Nanobody variants against archaeal ribosomal protein eL30

A loop phenylalanine stood out in the site on the target, the archaeal large ribosomal subunit protein eL30. The starting nanobody surrounded it with residues from the framework and all three complementarity-determining regions (CDRs).

Target sequence: MIDLGRALKSAMTTGKVVFGVEQTEKMIRNGEAKLVIVAKNCPSDFVSSKGHGVPVYQFDGTNMELGALCGKPFSVSSIAVIDKGASNILSLG

Starting nanobody: QLQLVESGGGLVQAGGSMRLSCAASRNIIGYYMGWHRQAPGKQRELVAKIEDTIPDYADSVKGRFTISRDNTKNTVYLQMNSLKVEDTAVYYCAAAGKYDQEFYWGQGTQVTVSS

Predicted complex (target, then binder):
């Protein structure tokens, strides 16, 4: 079992992630995204779908909860992992 | 270090309108921008956030409030229409990094809605 909060912190500090549906969509389309993490209430059908070919992990919580997990006081509907760094985050995919 | 300065708050009658501005000390392109508010005795709550173009609103303000950003002026706006007494709060501008863990608060501006 992977601890998502710990894996995210590791990926954010040792790797590369982007936050938000607009940045996630960009990274999917340009081929840089390795994993997409989505909140239950993510408003983007494209980002949430499996049709774009990037593995999608649905976080068991709202965009406010995902934002809090990332240390952000904003809603975060999606995250794209570009480089896992030292984390085990890609095992979610 | 990003500095955020709110302006435009004050006293307004219920049903009225008010526009808040948030001036940033430098380029805001690398940040998501937003507004929180804190009423007396309440927890600070997210009011609105804007990514590059896509806004997200708290349910309590949908249809009444509009967030926008002008990257050329390093400024974020909150247009508040159909104001209610329960909108009374200190409103805080906030910035969150798109690619990192940076986050900044403004000092806040008081909005008071009288019945």
């Amino acid at each position: 079992m992977i601890d998502l909060g710990r894996a995210l912190k590791s990926a954010m500090t040792t790797g590369k992630v982007v936050f938000g549906v607009e940045q996630t969509e960009k990274m999917i389309r340009n081929g840089e995204a390795k994993l997409v993490i989505v909140a239950k209430n993510c408003p983007s059908d494209f980002v949430s779908s499996k049709g774009h070919g990037v593995p999608v992990y649905q976080f068991d919580g709202t965009n406010m909860e995902l934002g809090a997990l990332c240390g952000k006081p904003f809603s975060v509907s999606s995250i794209a992992v570009i480089d896992k760094g030292a984390s085990n985050i890609l095992s979610l995919g | 270090q990003l500095q955020l300065v709110e302006s435009g708050g004050g006293l307004v009658q219920a049903g009225g309108s008010m526009r808040l501005s948030c001036a940033a000390s430098r380029n805001i392109i690398g940040y998501y921008m937003g507004w929180h508010r804190q009423a007396p005795g309440k927890q600070r709550e997210l009011v609105a956030k804007i990514e590059d173009t896509i806004p997200d609103y708290a349910d309590s303000v949908k249809g009444r409030f509009t967030i926008s950003r002008d990257n050329t002026k390093n400024t974020v706006y909150l247009q508040m229409n159909s104001l209610k007494v329960e909108d009374t709060a200190v409103y805080y501008c906030a910035a969150a990094g798109k690619y990192d863990q940076e986050f900044y608060w403004g000092q806040g501006t008081q909005v008071t809605v009288s019945s």

That residue, target F74, lay between P73 and S75, while target V17 to Q23 supplied a strand and the start of a helix. Numbering is sequential along each chain and follows no antibody scheme. Every structure and every verdict on binding came from prediction, not measurement. All substitutions were made in the nanobody, and each mutant was compared with its template, the best design up to that point.

1. E102Q/F103Y changed two CDR3 residues: E102 grazed target K72, and F103 rested on target P73 and F74. The pair was predicted to be severely damaging. No reliable pose emerged. The added hydroxyl may have suited the nonpolar contact poorly, though neither substitution was tested alone.

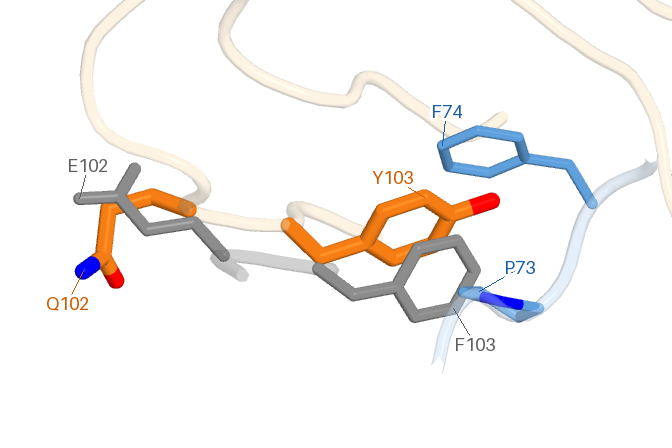
E102Q/F103Y is shown near target P73 and F74, with old side chains gray, new ones orange and target residues blue. The close-ups each come from a single predicted structure, whose polar contacts are dashed; some don't hold up in repeat predictions, and the text doesn't count them.

2. Y32F/E102D shortened E102 and removed the hydroxyl from CDR1 Y32, which lay against target F19, G20 and F74 and hydrogen-bonded to the F19 backbone. This mutant was predicted to be strongly advantageous and became the template. F32 kept the packing without the bond, D102 made no steady contact, and nanobody D52 and A96 gained packing on target E22 and P73, respectively. Perhaps the smaller ring fitted more easily.

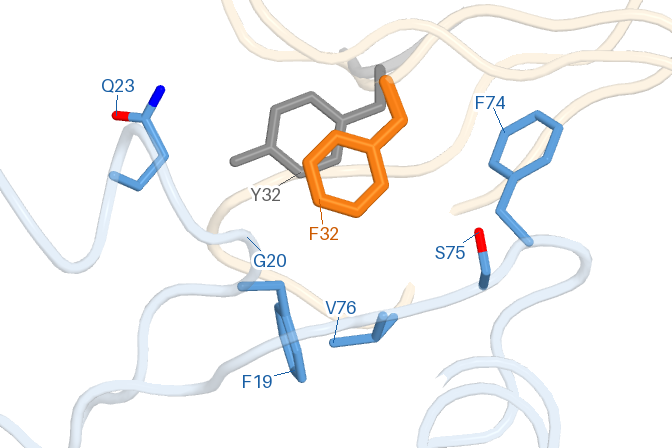
Y32F is shown among target F19, G20, Q23 and F74.

3. I54K/Q101F replaced CDR2 I54, which met target E22 through packing and a backbone hydrogen bond, and CDR3 Q101, which touched target M12. The result was predicted to be damaging. K54 kept both contacts and F101 added target K9, but nanobody D56 lost its bond to target N63 and Y99 its packing on target Q23. Those losses may have outweighed the gains.

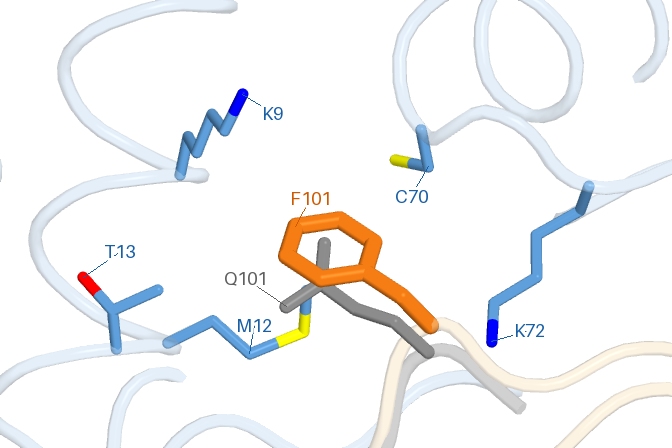
Q101F is shown beside target K9, M12 and T13.

4. A94R/D100Y altered CDR3, where A94 touched target F74 and the D100 backbone bonded to target K72. Predicted to be highly damaging, it yielded no dependable complex. Arginine was plausibly too large and too charged for alanine's place beside the ring, although Y100 could have contributed.

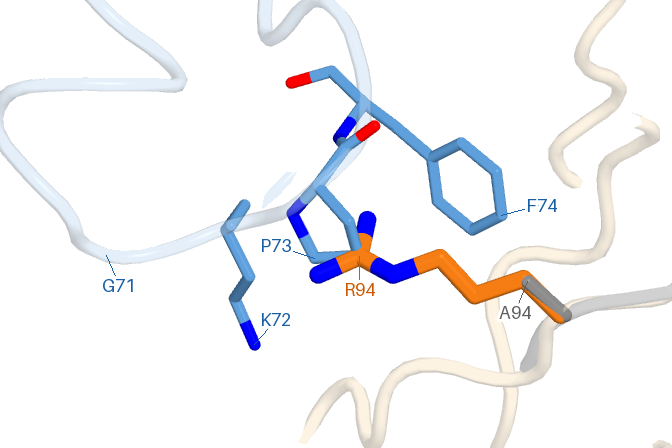
A94R is overlaid on the template's pose near target K72, P73 and F74.

5. G30D/F32H changed CDR1 at G30, which had no steady target contact, and F32, which packed against target F19, G20 and F74. The combination was predicted to be very damaging. With no trustworthy pose, contacts could not explain this; losing glycine's flexibility or adding a charge may have disturbed the loop.

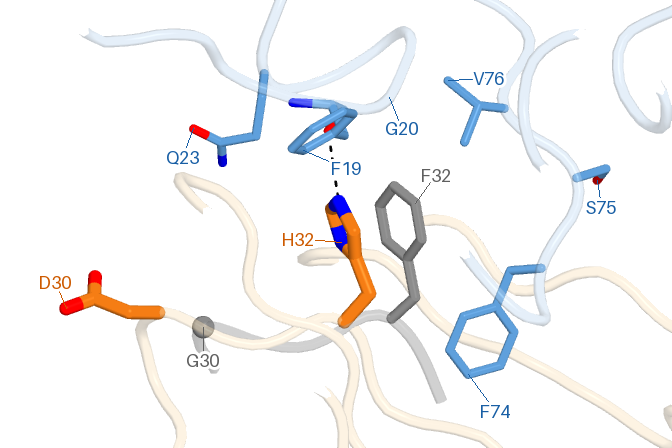
G30D/F32H is shown with target F19, G20, Q23 and F74.

6. D52N/A96V neutralized CDR2 D52, which contacted target E22 and Q23 and formed a salt bridge with target K26, and enlarged CDR3 A96, seated on target P73 and F74. It was predicted to be severely damaging and could not be placed reliably. Crowding by valine and loss of the salt bridge were both possible causes.

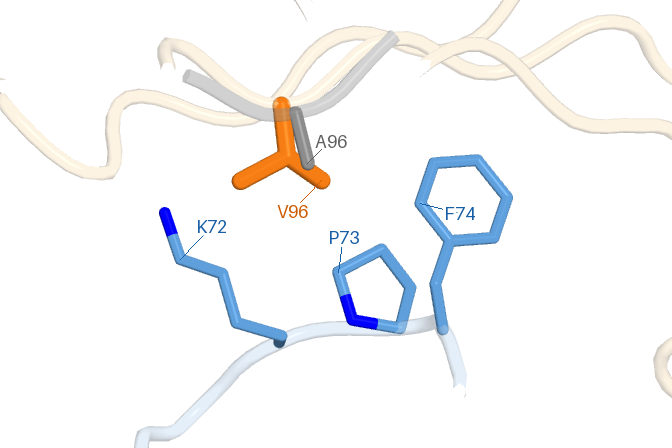
A96V is overlaid on the template's pose beside target K72, P73 and F74.

7. E51A/D56S removed two CDR2 carboxylates. E51 had hydrogen-bonded to the backbone of target V21 and E22, and D56 to target N63 and S75. The loss was predicted to be strongly damaging, and the pose became uncertain. Backbone amides at a helix start welcome a carboxylate, so E51 probably served there despite the nearby acidic E22.

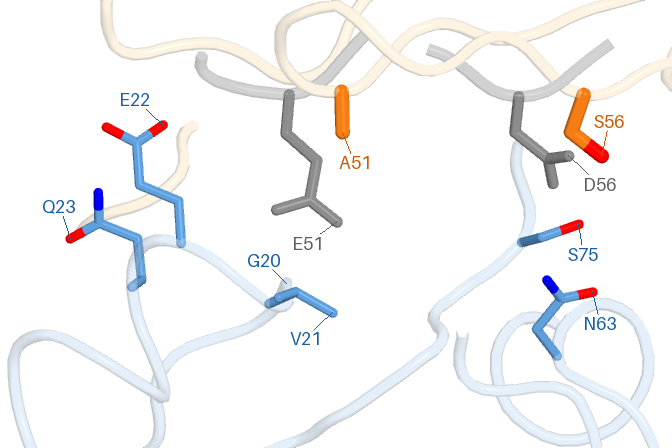
E51A/D56S is shown with target V21, E22, N63 and S75.

8. F32Y/K98N restored the hydroxyl to the ring beside target F19, G20 and F74, and replaced CDR3 K98, which paired backbones with F19 and leaned on target Q23. This was predicted to be highly damaging. Y32 bonded to the target backbone at F19 and G20, but N98 no longer packed on Q23, and nanobody K49 lost its bond to target S75. Extra hydrogen bonds apparently could not offset a poorer fit.

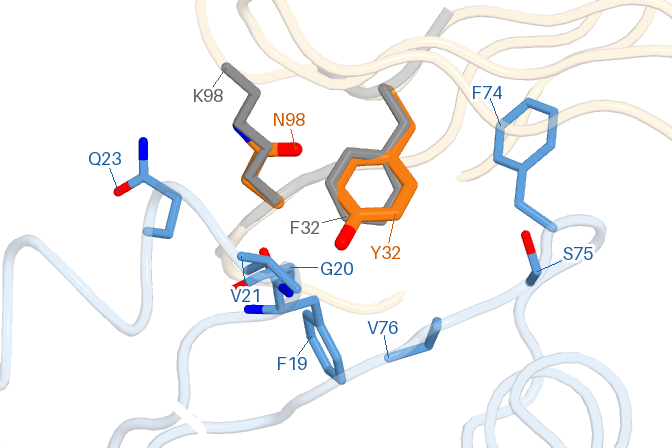
F32Y/K98N is shown among target F19, G20, Q23 and F74.

9. G97Q/D100V changed two CDR3 residues whose backbones hydrogen-bonded to target K72. Together the substitutions were predicted to be severely damaging, leaving no credible pose. Side chains influence backbone shape, and this loop may have needed a turn that glycine adopts most easily.

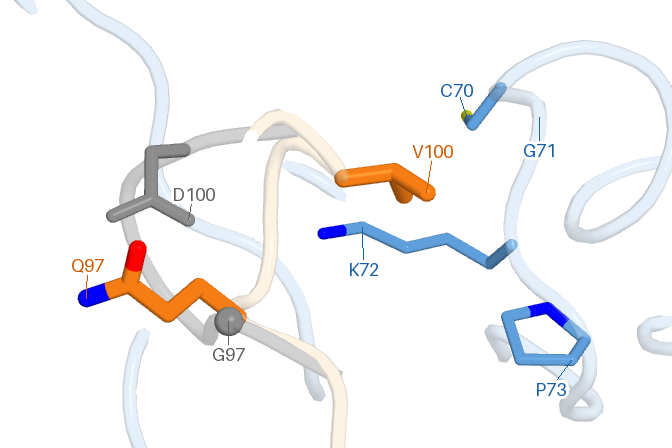
G97Q/D100V is overlaid on the template's pose near target G71, K72 and P73.

10. F32H/K98V exchanged the ring lying on target F19, G20 and F74 and the lysine contacting target F19 and Q23. Predicted to be advantageous, this mutant became the template. H32 still packed on F74 and hydrogen-bonded to Q23 and the F19 backbone, while V98 preserved lysine's contacts. Histidine may have supplied polar bonds without tyrosine's bulk, and valine may have favored an extended backbone. The result also cast suspicion on G30D in mutant 5.

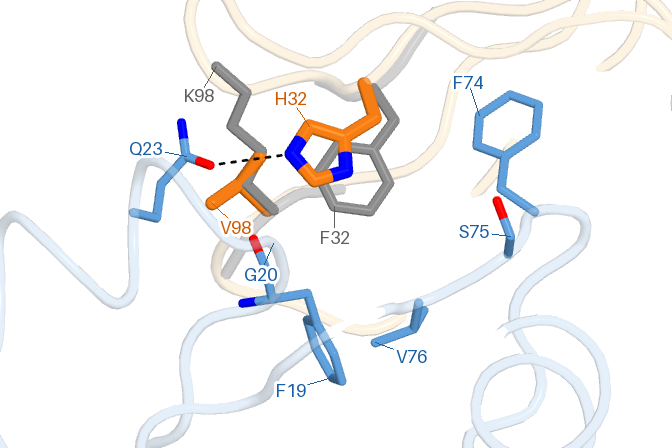
F32H/K98V is shown among target F19, G20, Q23 and F74.

11. K49Y/V98K replaced CDR2 K49, which lay along target F74 and bonded to the target S75 backbone, and returned lysine to the position beside target F19 and Q23. The effect was predicted to be very damaging. Y49 lost the S75 bond, K98 lacked the F19 pairing, and nanobody H36 and A94 left F74. Since earlier templates had accommodated K98, the bulky tyrosine was the likelier cause.

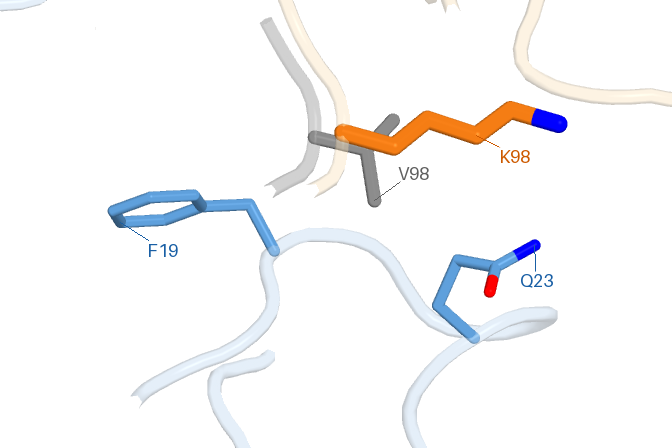
V98K is shown beside target F19 and Q23.

12. K49M/A95N changed the same lysine, at target F74 and S75, along with CDR3 A95, which only brushed F74. The pair was predicted to be tolerated, ranking about level, and the template stayed. M49 packed on F74 without the S75 bond, and N95 remained marginal. A flexible, unbranched chain at 49 seemed to matter more than its charge.

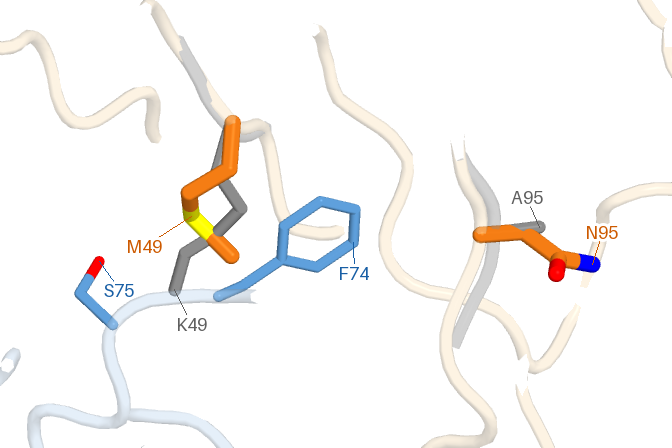
K49M/A95N is shown next to target F74 and S75.

13. E51G/I54R altered CDR2, where E51 packed on target G20 and V21 and bonded to the helix backbone, and I54 contacted target E22. It was predicted to be strongly damaging. No convincing pose remained, even with a positive charge available for E22. As in mutant 7, the missing E51 carboxylate was a plausible reason.

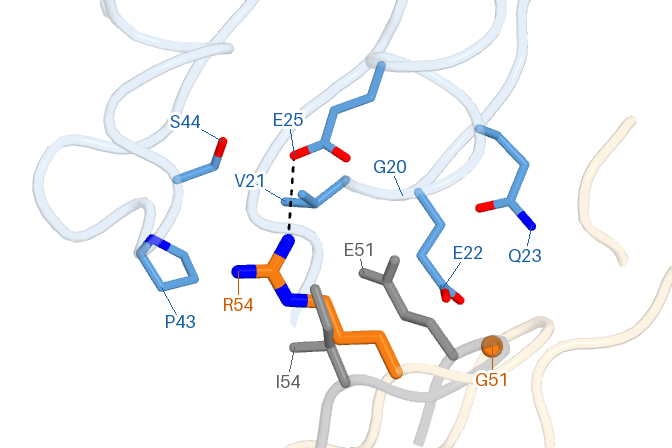
E51G/I54R is shown with target G20, V21, E22 and Q23.

14. G97D/V98K changed neighbors whose backbones bonded to target K72 and F19, respectively. This mutant was predicted to be severely damaging, with no well-defined complex. It shared the loss of G97 with mutant 9, again suggesting that CDR3 needed glycine there.

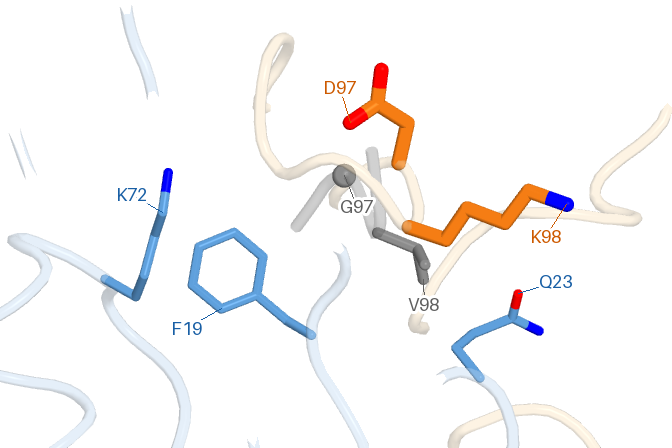
G97D/V98K is shown with target F19, Q23 and K72.

15. G30N/K49Y replaced a glycine with no steady contact and the lysine at target F74 and S75. The change was predicted to be highly damaging. Y49 touched F74 without bonding to S75, nanobody H32 and H36 lost their F74 packing, and H32 lost its bond to target F19. As in mutant 11, tyrosine appeared to displace its neighbors.

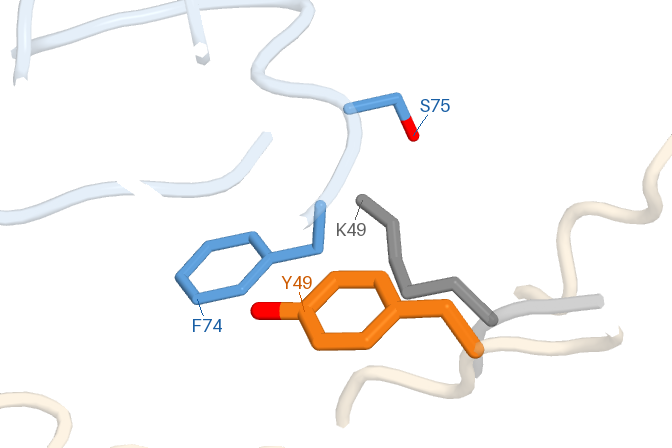
K49Y is shown beside target F74 and S75.

16. G30N/H32F changed that glycine again, together with the histidine that touched target F74 and bonded to target F19 and Q23. It was predicted to be damaging. F32 packed on target F19, G20 and F74 but made neither hydrogen bond. This supported a preference for histidine, although G30N might have carried its own cost.

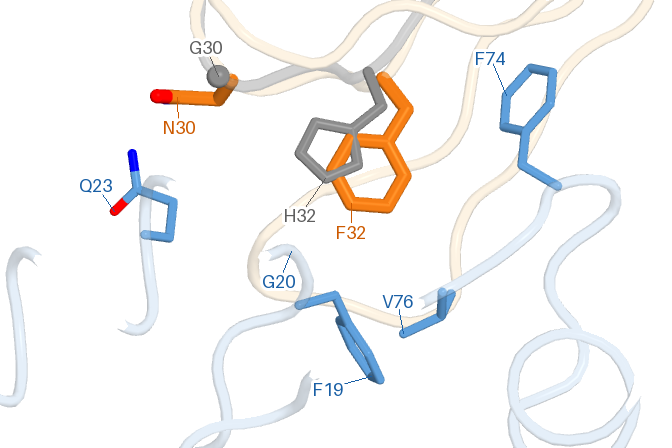
G30N/H32F is shown among target F19, G20, Q23 and F74.

The best design overall was mutant 10, which carried Y32H/K98V/E102D relative to the start and was predicted to bind far better, with a confidently modelled interface.

Final nanobody: QLQLVESGGGLVQAGGSMRLSCAASRNIIGYHMGWHRQAPGKQRELVAKIEDTIPDYADSVKGRFTISRDNTKNTVYLQMNSLKVEDTAVYYCAAAGVYDQDFYWGQGTQVTVSS

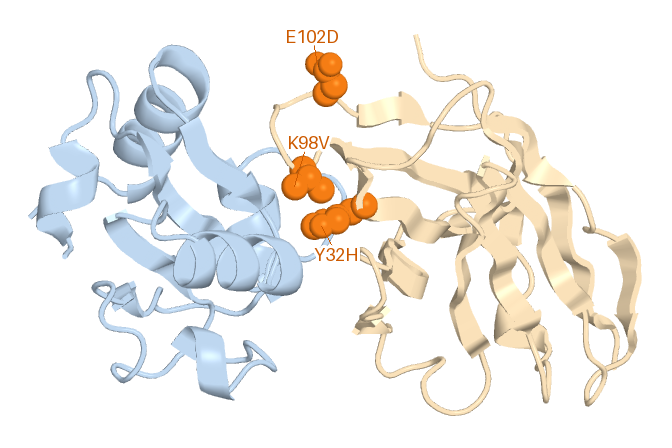
The final complex is shown with the target pale blue, the nanobody pale orange and side chains that differ from the start as orange spheres.

The predictions favored a close enclosure of target P73 and F74 by nanobody H32, H36, L46, K49, A94, A96, F103 and W105. Within it, they preferred small residues at 94 and 96 and a flexible lysine or methionine at 49. At 32, histidine appeared best, followed by phenylalanine and then tyrosine. Around this core, favored designs kept E51 at the start of the target helix, D52 to I54 along target E22, and D56 near target N63 and S75. They also kept backbone bonds from G97 and D100 to target K72, and from V98 to target F19.

The changes to avoid were added bulk around target F74, removal of the CDR2 carboxylates, and replacement of G97 or possibly G30. Because substitutions always came in pairs, each preference for a single position remained an inference.